Nanobody edits against a BolA family transcriptional regulator from Pseudomonadota

Target sequence: MNNDKLISEVKELLSKRFNTTRIEIIDDSENHVGHSGNSGGAHLNLEIVSVDFEGLSRVERHKFIYKCLDGFIPVKIHALKVLALSPSEL

Starting nanobody, numbered sequentially along the chain: DVQLQASGGGSVQAGGSLRLSCVASQNISVFNNMGWYRQVPGSQRERVALIIRDLTSEAGSVEGRFTISRDNAKNSIYLQMNNLKPEDSAVYYCRANRRKYYWGQGTQVTVSS

This is the structural model for those sequences.
């Protein structure tokens, strides 16, 4: 499954909405082909580093990221695994 | 050094509305994030709402009733509180983060049934 356009759109949106120093997305969709309930949406692993996350909990960071991507989830992005870090955590 | 001044608290009956304001001593665009927290005696401060740039997030207990917003021209963030309930009674604090946390002094909100 080739999700390069989707990944580029997600990276662009995240870069626009957050002050990021790194965004990395790994397409994990091949490991979920044939999964019950899979309608062909992408399975993505996201690593994002942003100064905006300084002093926020993991839950708070995840809520902001999911809110930012609400136009993609759950249809275009079926599953999203998130690692959200601040620069001070590197 | 950064100073935050919170205001707008008061007494209101259940179902009522209040609007809290937090004015910063400098341009709020310099902060990594800002938010509103509340505390009742004997409990930890709990997050009520956060704002990053143009994105907002409200705690589940207040979602749909409370809205955080900001006005860069006035160096302020706001908390619009609608349909207030007695369990919303607390001291409300604003917080900003840049290199460290800055807290405003609290403003008391009291909701009577």
């Amino acid at each position: 499954m080739n999700n390069d356009k989707l990944i580029s759109e997600v990276k662009e949106l995240l870069s626009k909405r957050f002050n990021t120093t790194r965004i990395e997305i790994i397409d994990d969709s091949e490991n979920h082909v044939g999964h019950s309930g899979n309608s062909g949406g992408a399975h993505l692993n996201l690593e994002i580093v942003s100064v905006d996350f300084e002093g926020l909990s993991r839950v708070e960071r995840h809520k902001f990221i999911y809110k930012c991507l609400d136009g993609f989830i759950p249809v275009k992005i079926h599953a999203l695994k998130v690692l959200a870090l601040s620069p001070s955590e590197l | 050094d950064v100073q935050l001044q919170a205001s707008g608290g008061g007494s209101v009956q259940a179902g009522g509305s209040l609007r809290l304001s937090c004015v910063a001593s400098q341009n709020i665009s310099v902060f990594n994030n800002m938010g509103w927290y509340r505390q009742v005696p004997g409990s930890q401060r709990e997050r009520v709402a956060l704002i990053i740039r143009d994105l907002t997030s409200e705690a589940g207990s207040v979602e749909g009733r409370f809205t955080i917003s900001r006005d860069n021209a006035k160096n302020s963030i706001y908390l619009q509180m609608n349909n207030l309930k007695p369990e919303d009674s607390a001291v409300y604090y604003c917080r900003a983060n840049r290199r460290k946390y800055y807290w405003g002094q609290g403003t008391q909100v009291t909701v009577s049934s």

All structures and binding effects here are computed rather than measured, and they may be mistaken.

1. Q: Real talk, is the nanobody double edit L50→Y and S57→P bad news for binding?

A: Yes, predicted binding suffers greatly. In the parent sequence (the best design so far), these CDR2 residues both touch target F64, and L50 also meets L56 and E60. The candidate cannot be placed reliably on the target. Tyrosine adds bulk and proline restricts the backbone, so either could spoil the fit. Neither is kept.

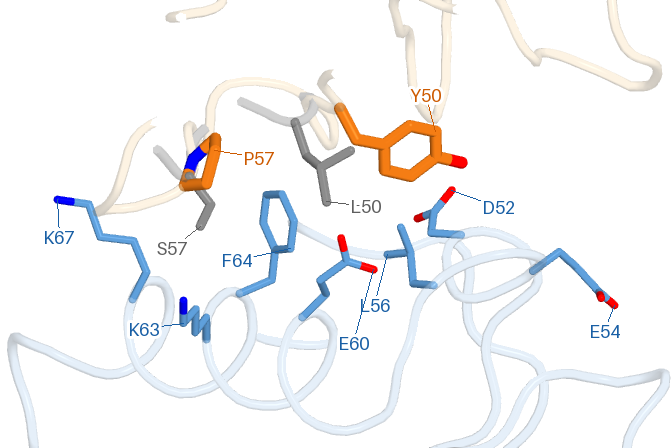
L50→Y and S57→P near target L56, E60 and F64, with old side chains gray, new ones orange and target residues blue. Here and below, any dashes link polar atoms that lie close in one sampled model; some don't hold up in repeat predictions, and the text doesn't count them.

2. Q: True or false: R53→Q in CDR2 strengthens binding to the target.

A: False; predicted binding gets weaker. R53 only grazes target K16 through N19 and D52. Glutamine hydrogen-bonds to the K16 backbone and rests against R17, but binder N33 loses target L56 and binder Y101 loses its packing against G55. Those losses, or removing a positive charge near acidic D52, may outweigh the gains. R53 stays.

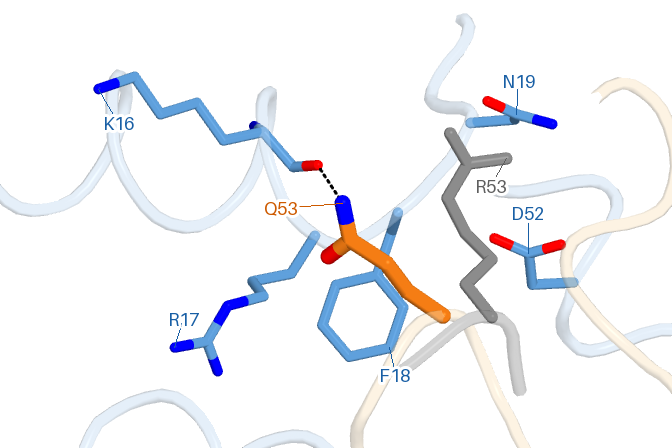
R53→Q beside target K16, R17 and D52.

3. Q: Could you check whether S57→I gives the target a stronger partner than the parent sequence?

A: Yes, a much stronger predicted partner. Serine touches only target F64, while isoleucine spans E60, K63 and F64 along a helix. Binder N32 also gains contact with target D52. The larger nonpolar side chain probably covers both the aromatic ring and the carbon stems of its charged neighbors. This candidate becomes the parent sequence.

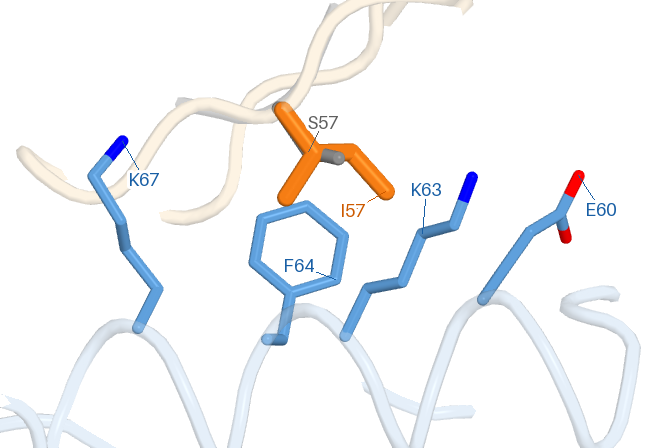
S57→I beside target E60, K63 and F64.

4. Q: What is the net effect on binding of R53→L with L55→V?

A: A large predicted loss. In the current parent sequence, R53 forms a salt bridge with target D52, and CDR2 neighbor L55 nestles among target R17, F18, F64 and C68. The candidate docks differently, with L53 against target K67 and C68, and V55 against K63, F64 and K67. Losing the charge and shortening the leucine may both unsettle the loop. Both edits are dropped.

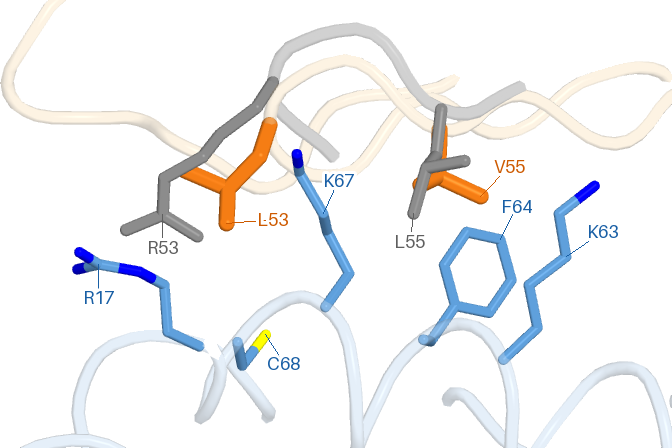
R53→L and L55→V near target K63, F64, K67 and C68, with the old binder laid onto the new pose.

5. Q: I only have budget for variants that improve binding. Does R53→G qualify?

A: It doesn't; predicted binding goes down. Glycine gives up the salt bridge to target D52 and makes no lasting contact. CDR1 contacts shift too: binder N32 leaves target V51 to hydrogen-bond with D52 and the R17 backbone, while binder N33 loses the E54 backbone and L56. Arginine seems to help hold this arrangement in place, and it stays.

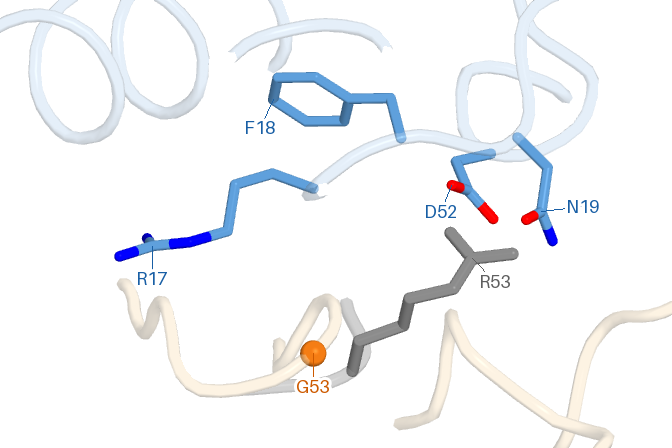
R53→G beside target R17, F18 and D52.

6. Q: Real talk, is N33→A with D54→G bad news for binding?

A: Yes, predicted binding suffers badly. N33 in CDR1 hydrogen-bonds to the backbone of target D52 and E54 and touches L56, while binder D54 in CDR2 forms a salt bridge with target R17. The edits remove both polar side chains, and no dependable binding position emerges. Either loss could be responsible, and the parent sequence stands.

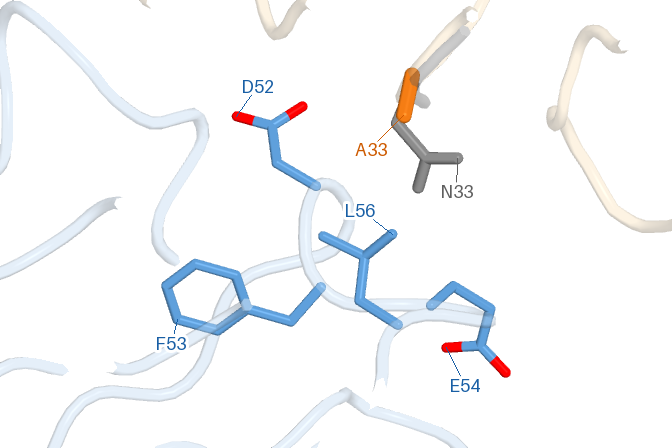
N33→A beside target D52, E54 and L56.

7. Q: True or false: N33→A with I57→E strengthens binding to the target.

A: False; predicted binding gets far weaker. Again the model cannot settle on a complex. Alanine cannot make N33's side-chain hydrogen bonds, and glutamate puts a charge where isoleucine covers target F64, close to acidic E60. N33→A is shared with the previous candidate, which makes it a suspect, though it is not tested alone. Neither edit is kept.

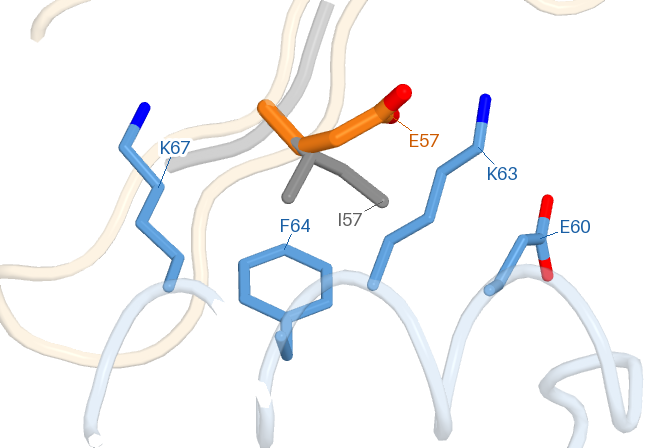
I57→E beside target E60, K63, F64 and K67.

8. Q: Would you check whether T56→S with Y101→F gives the target a stronger partner?

A: Yes, a stronger predicted partner. Binder position 56 in CDR2 hydrogen-bonds to target K67 through its own backbone, so serine preserves the link. In CDR3, phenylalanine still lies against target G55 but lacks tyrosine's hydrogen bond to that backbone. The contacts do not explain the gain, and neither edit can be credited alone. Both enter the parent sequence.

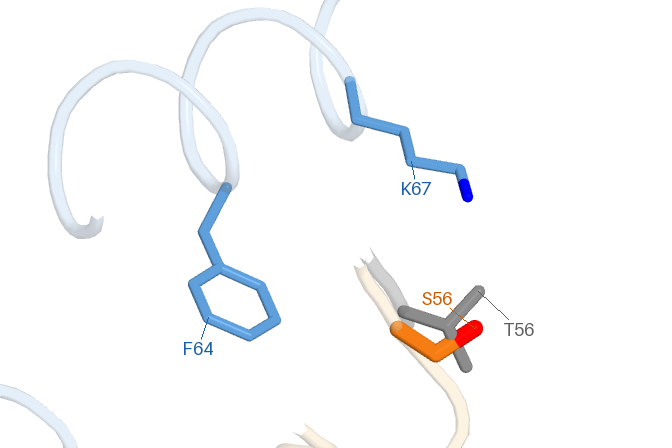
T56→S beside target F64 and K67.

9. Q: What is the net effect on binding when the parent sequence takes S56→Q?

A: A large predicted loss. The backbone hydrogen bond to target K67 survives, but the CDR1 shift of candidate 5 returns, with binder N32 leaving target V51 and binder N33 losing E54 and L56. Since threonine and serine are both accommodated, a longer side chain may disturb how the nanobody sits. S56 stays.

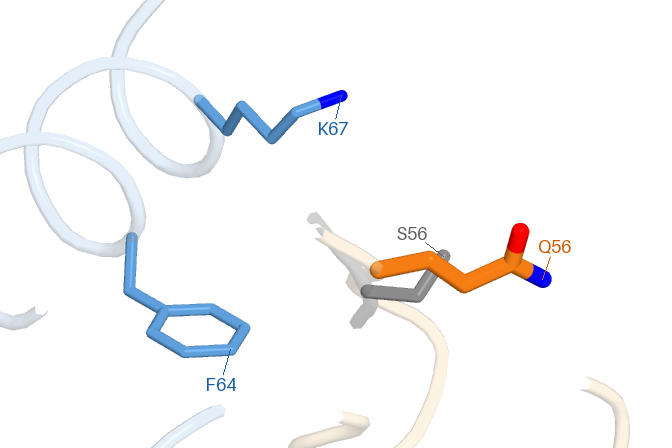
S56→Q beside target F64 and K67.

10. Q: My budget covers only improvements in binding. Does R53→G with I57→D qualify?

A: It doesn't; predicted binding goes down. Aspartate forms salt bridges with target K63 and K67 and still touches F64, but leaves E60. Glycine loses the bridge to target D52, and the same CDR1 shift appears. R53→G is already unfavorable alone, so aspartate's effect is unclear, but its bridges do not rescue the candidate. Both edits are dropped.

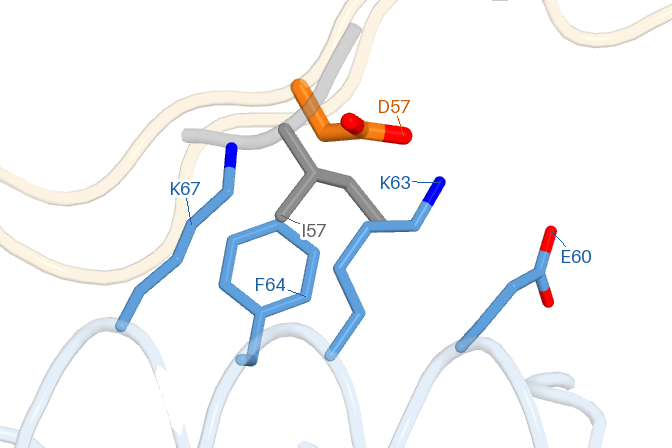
I57→D beside target K63, F64 and K67.

11. Q: Real talk, is R53→G with L55→I bad news for binding?

A: Yes, predicted binding suffers. Isoleucine keeps leucine's current contacts with target F64, K67 and C68 but trades F18 for R17, perhaps because it branches closer to the backbone. Glycine again forfeits the salt bridge to target D52, and CDR1 shifts as before. R53→G could account for the decline, so this says little about isoleucine. The parent sequence is unchanged.

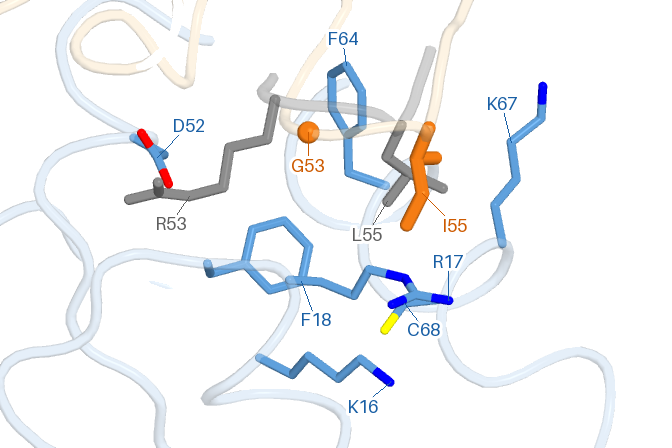
R53→G and L55→I near target R17, F18, D52 and F64.

12. Q: True or false: N33→L with I57→V strengthens binding to the target.

A: False; predicted binding gets much weaker. Leucine is close to asparagine in size, but its side chain cannot hydrogen-bond to the target backbone, and it merely brushes D52 and L56. The shorter valine keeps target K63 and F64 but loses E60. Binder L50 also loses E60, and binder I52 loses target F53. Both edits plausibly loosen the interface, and neither is kept.

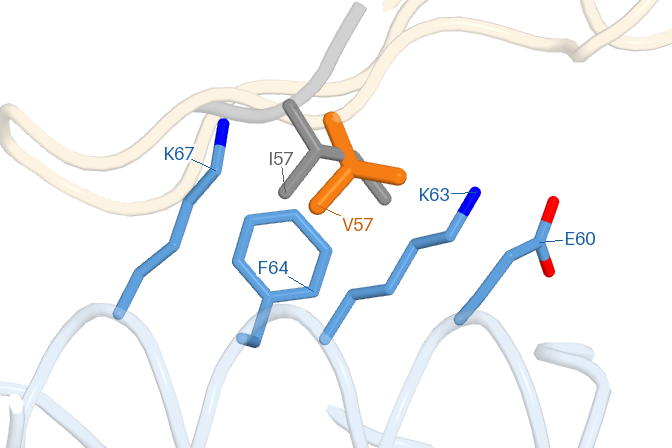
I57→V beside target E60, K63 and F64.

13. Q: If you have time, could you check whether I52→A with R53→Y gives the target a stronger partner?

A: No, a far weaker predicted one. Binder I52 in CDR2 sits among target F18, D52, F53 and F64, a largely aromatic pocket. Alanine probably leaves it underfilled, and tyrosine cannot replace R53's salt bridge to target D52. With no trustworthy modelled complex, these explanations remain tentative. The parent sequence stands.

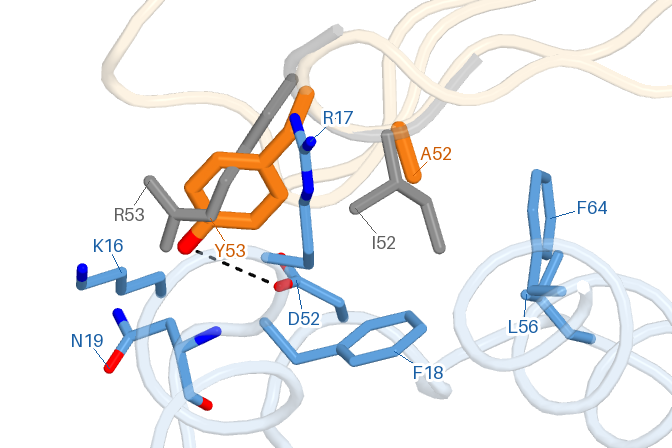
I52→A and R53→Y near target F18, D52 and F64.

14. Q: What is the net effect on binding of I52→V with F101→Y?

A: A net predicted loss. Valine, one carbon shorter, keeps target F18, D52 and F64 but no longer reaches F53, and binder L55 loses target K67. Tyrosine restores the hydrogen bond to the target's G55 backbone, yet the candidate still falls behind. A looser pocket is one possible cause, although the reversal at 101 may also contribute. Both edits are dropped.

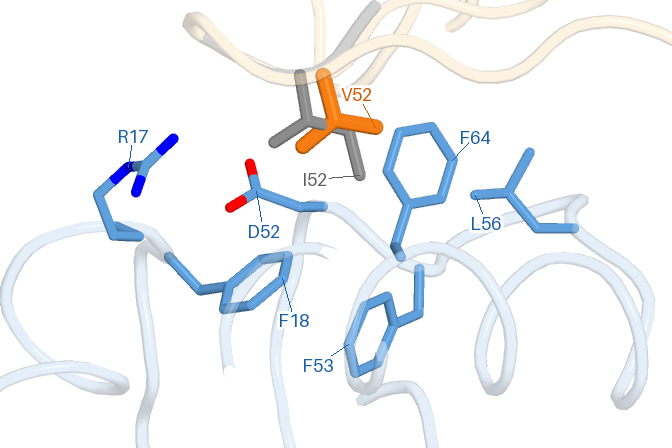
I52→V beside target F18, D52, F53 and F64.

15. Q: I can only pay for variants that improve binding. Does N33→Q qualify?

A: It doesn't; predicted binding goes down sharply. Glutamine retains the hydrogen bonds to the backbone of target D52 and E54, and the contact with L56. However, binder L50 and framework residue R47 stop packing against target E60, and binder I52 loses target F53. The extra methylene may preserve local bonds at the cost of nudging the neighboring surface away. N33 stays.

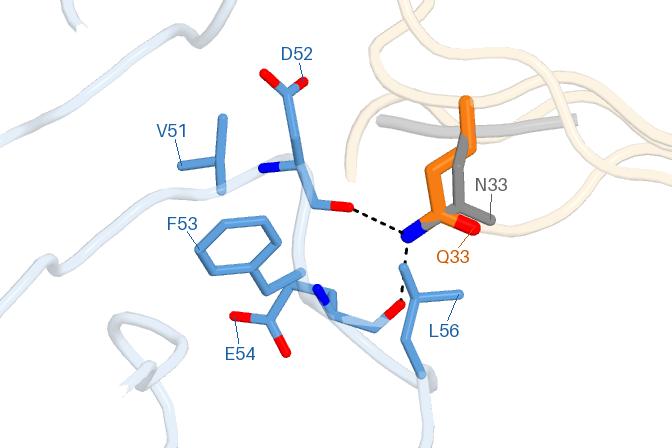
N33→Q beside target D52, E54 and L56.

16. Q: Real talk, is R95→N with N97→F in CDR3 bad news for binding?

A: No, good news: predicted binding rises. R95 only skims target L56, and asparagine there has no persistent contact. F97 lies against target E54 as N97 does, perhaps covering more of this loop with its broad ring. Binder N32 gains a hydrogen bond to target D52, while R47 and L55 lose packing against target E60 and K67, respectively. The edits' shares cannot be separated, and both join the parent sequence.

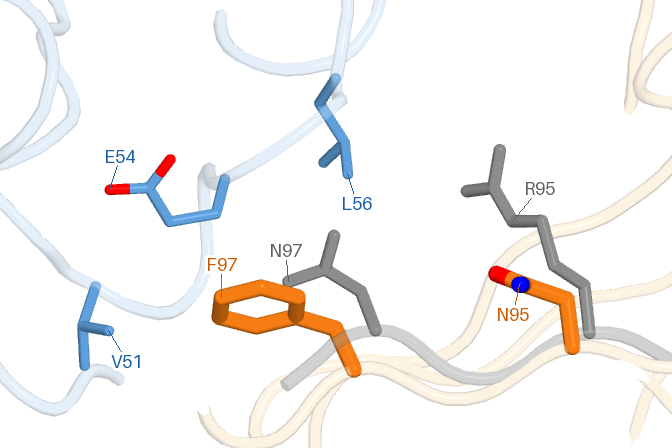
R95→N and N97→F near target V51, E54 and L56.

17. Q: True or false: L50→Y with F101→L strengthens binding to the target.

A: False; predicted binding gets far weaker. Y50 keeps target E60 and F64 but loses L56, and binder I57 loses E60. L101 fails to maintain the ring's contact with target G55. Together with candidate 1, this suggests that tyrosine fits poorly at 50, though losing a flat ring against glycine could matter too. Neither edit is kept.

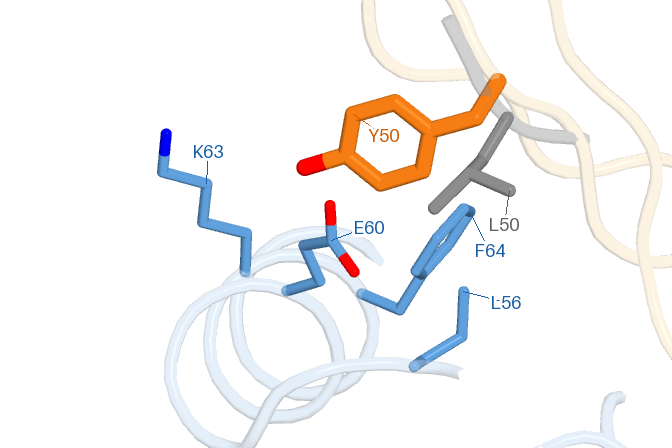
L50→Y beside target L56, E60 and F64.

18. Q: Could you check whether R53→G with I57→D, applied to the current parent sequence, gives the target a stronger partner?

A: No, a much weaker predicted one. Aspartate again bridges to target K63 and K67, but CDR1 loses target V51, E54 and L56. Here R53 holds the target's R17 backbone by a hydrogen bond as well as pairing with D52, and glycine gives up both. That may be why the decline is steeper than in candidate 10. Both edits are dropped.

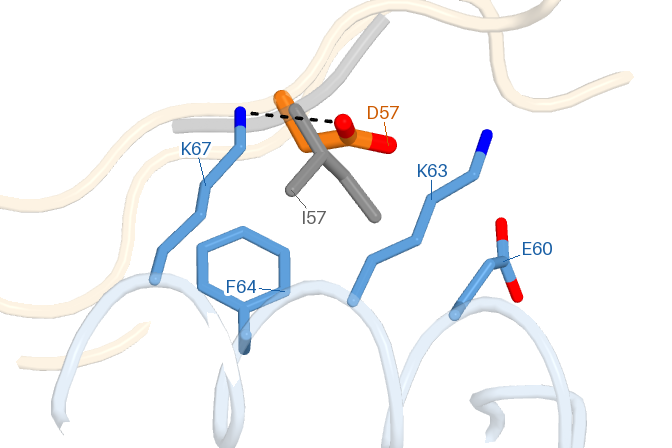
I57→D beside target E60, K63, F64 and K67.

The best design overall is candidate 16, carrying T56→S, S57→I, R95→N, N97→F and Y101→F. It is predicted to bind far better than the starting nanobody, with a confidently modelled interface.

Final sequence: DVQLQASGGGSVQAGGSLRLSCVASQNISVFNNMGWYRQVPGSQRERVALIIRDLSIEAGSVEGRFTISRDNAKNSIYLQMNNLKPEDSAVYYCNAFRRKFYWGQGTQVTVSS

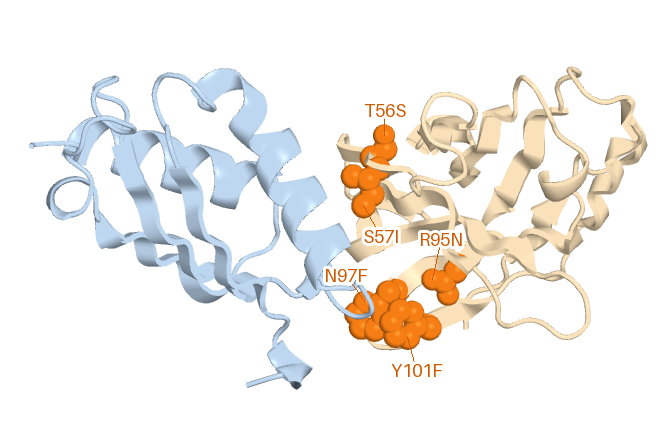
The whole final complex, with the target pale blue, the binder pale orange and side chains that differ from the start as orange spheres.

What does this target want from a binder? The predictions favor a nonpolar, branched CDR2 surface around target F64, made of binder L50, I52, L55 and I57. These also cover target F18, F53, L56, C68 and parts of E60 and K63. Isoleucine at 57 has the clearest support, since it improves predicted binding on its own.

Around that core, the predictions favor precisely sized polar residues. Binder N33 meets the backbone of target D52 and E54, with N32 alongside at target V51 and D52. Binder R53, D54 and R47 pair with target D52, R17 and E60, respectively, although only R53 is tested alone. Position 56 appears to need a small side chain while its backbone holds target K67. In CDR3, phenylalanines at 97 and 101 lie against target E54 and G55, each supported only as part of a double edit.

The predictions argue most directly against replacing R53 or putting glutamine at 33 or 56. Evidence from double edits also discourages nonpolar residues at 33, tyrosine at 50, smaller residues at 52 or 55, acids or proline at 57, and leucine at 101. A new hydrogen bond or salt bridge is no assurance of stronger predicted binding when the surrounding fit loosens.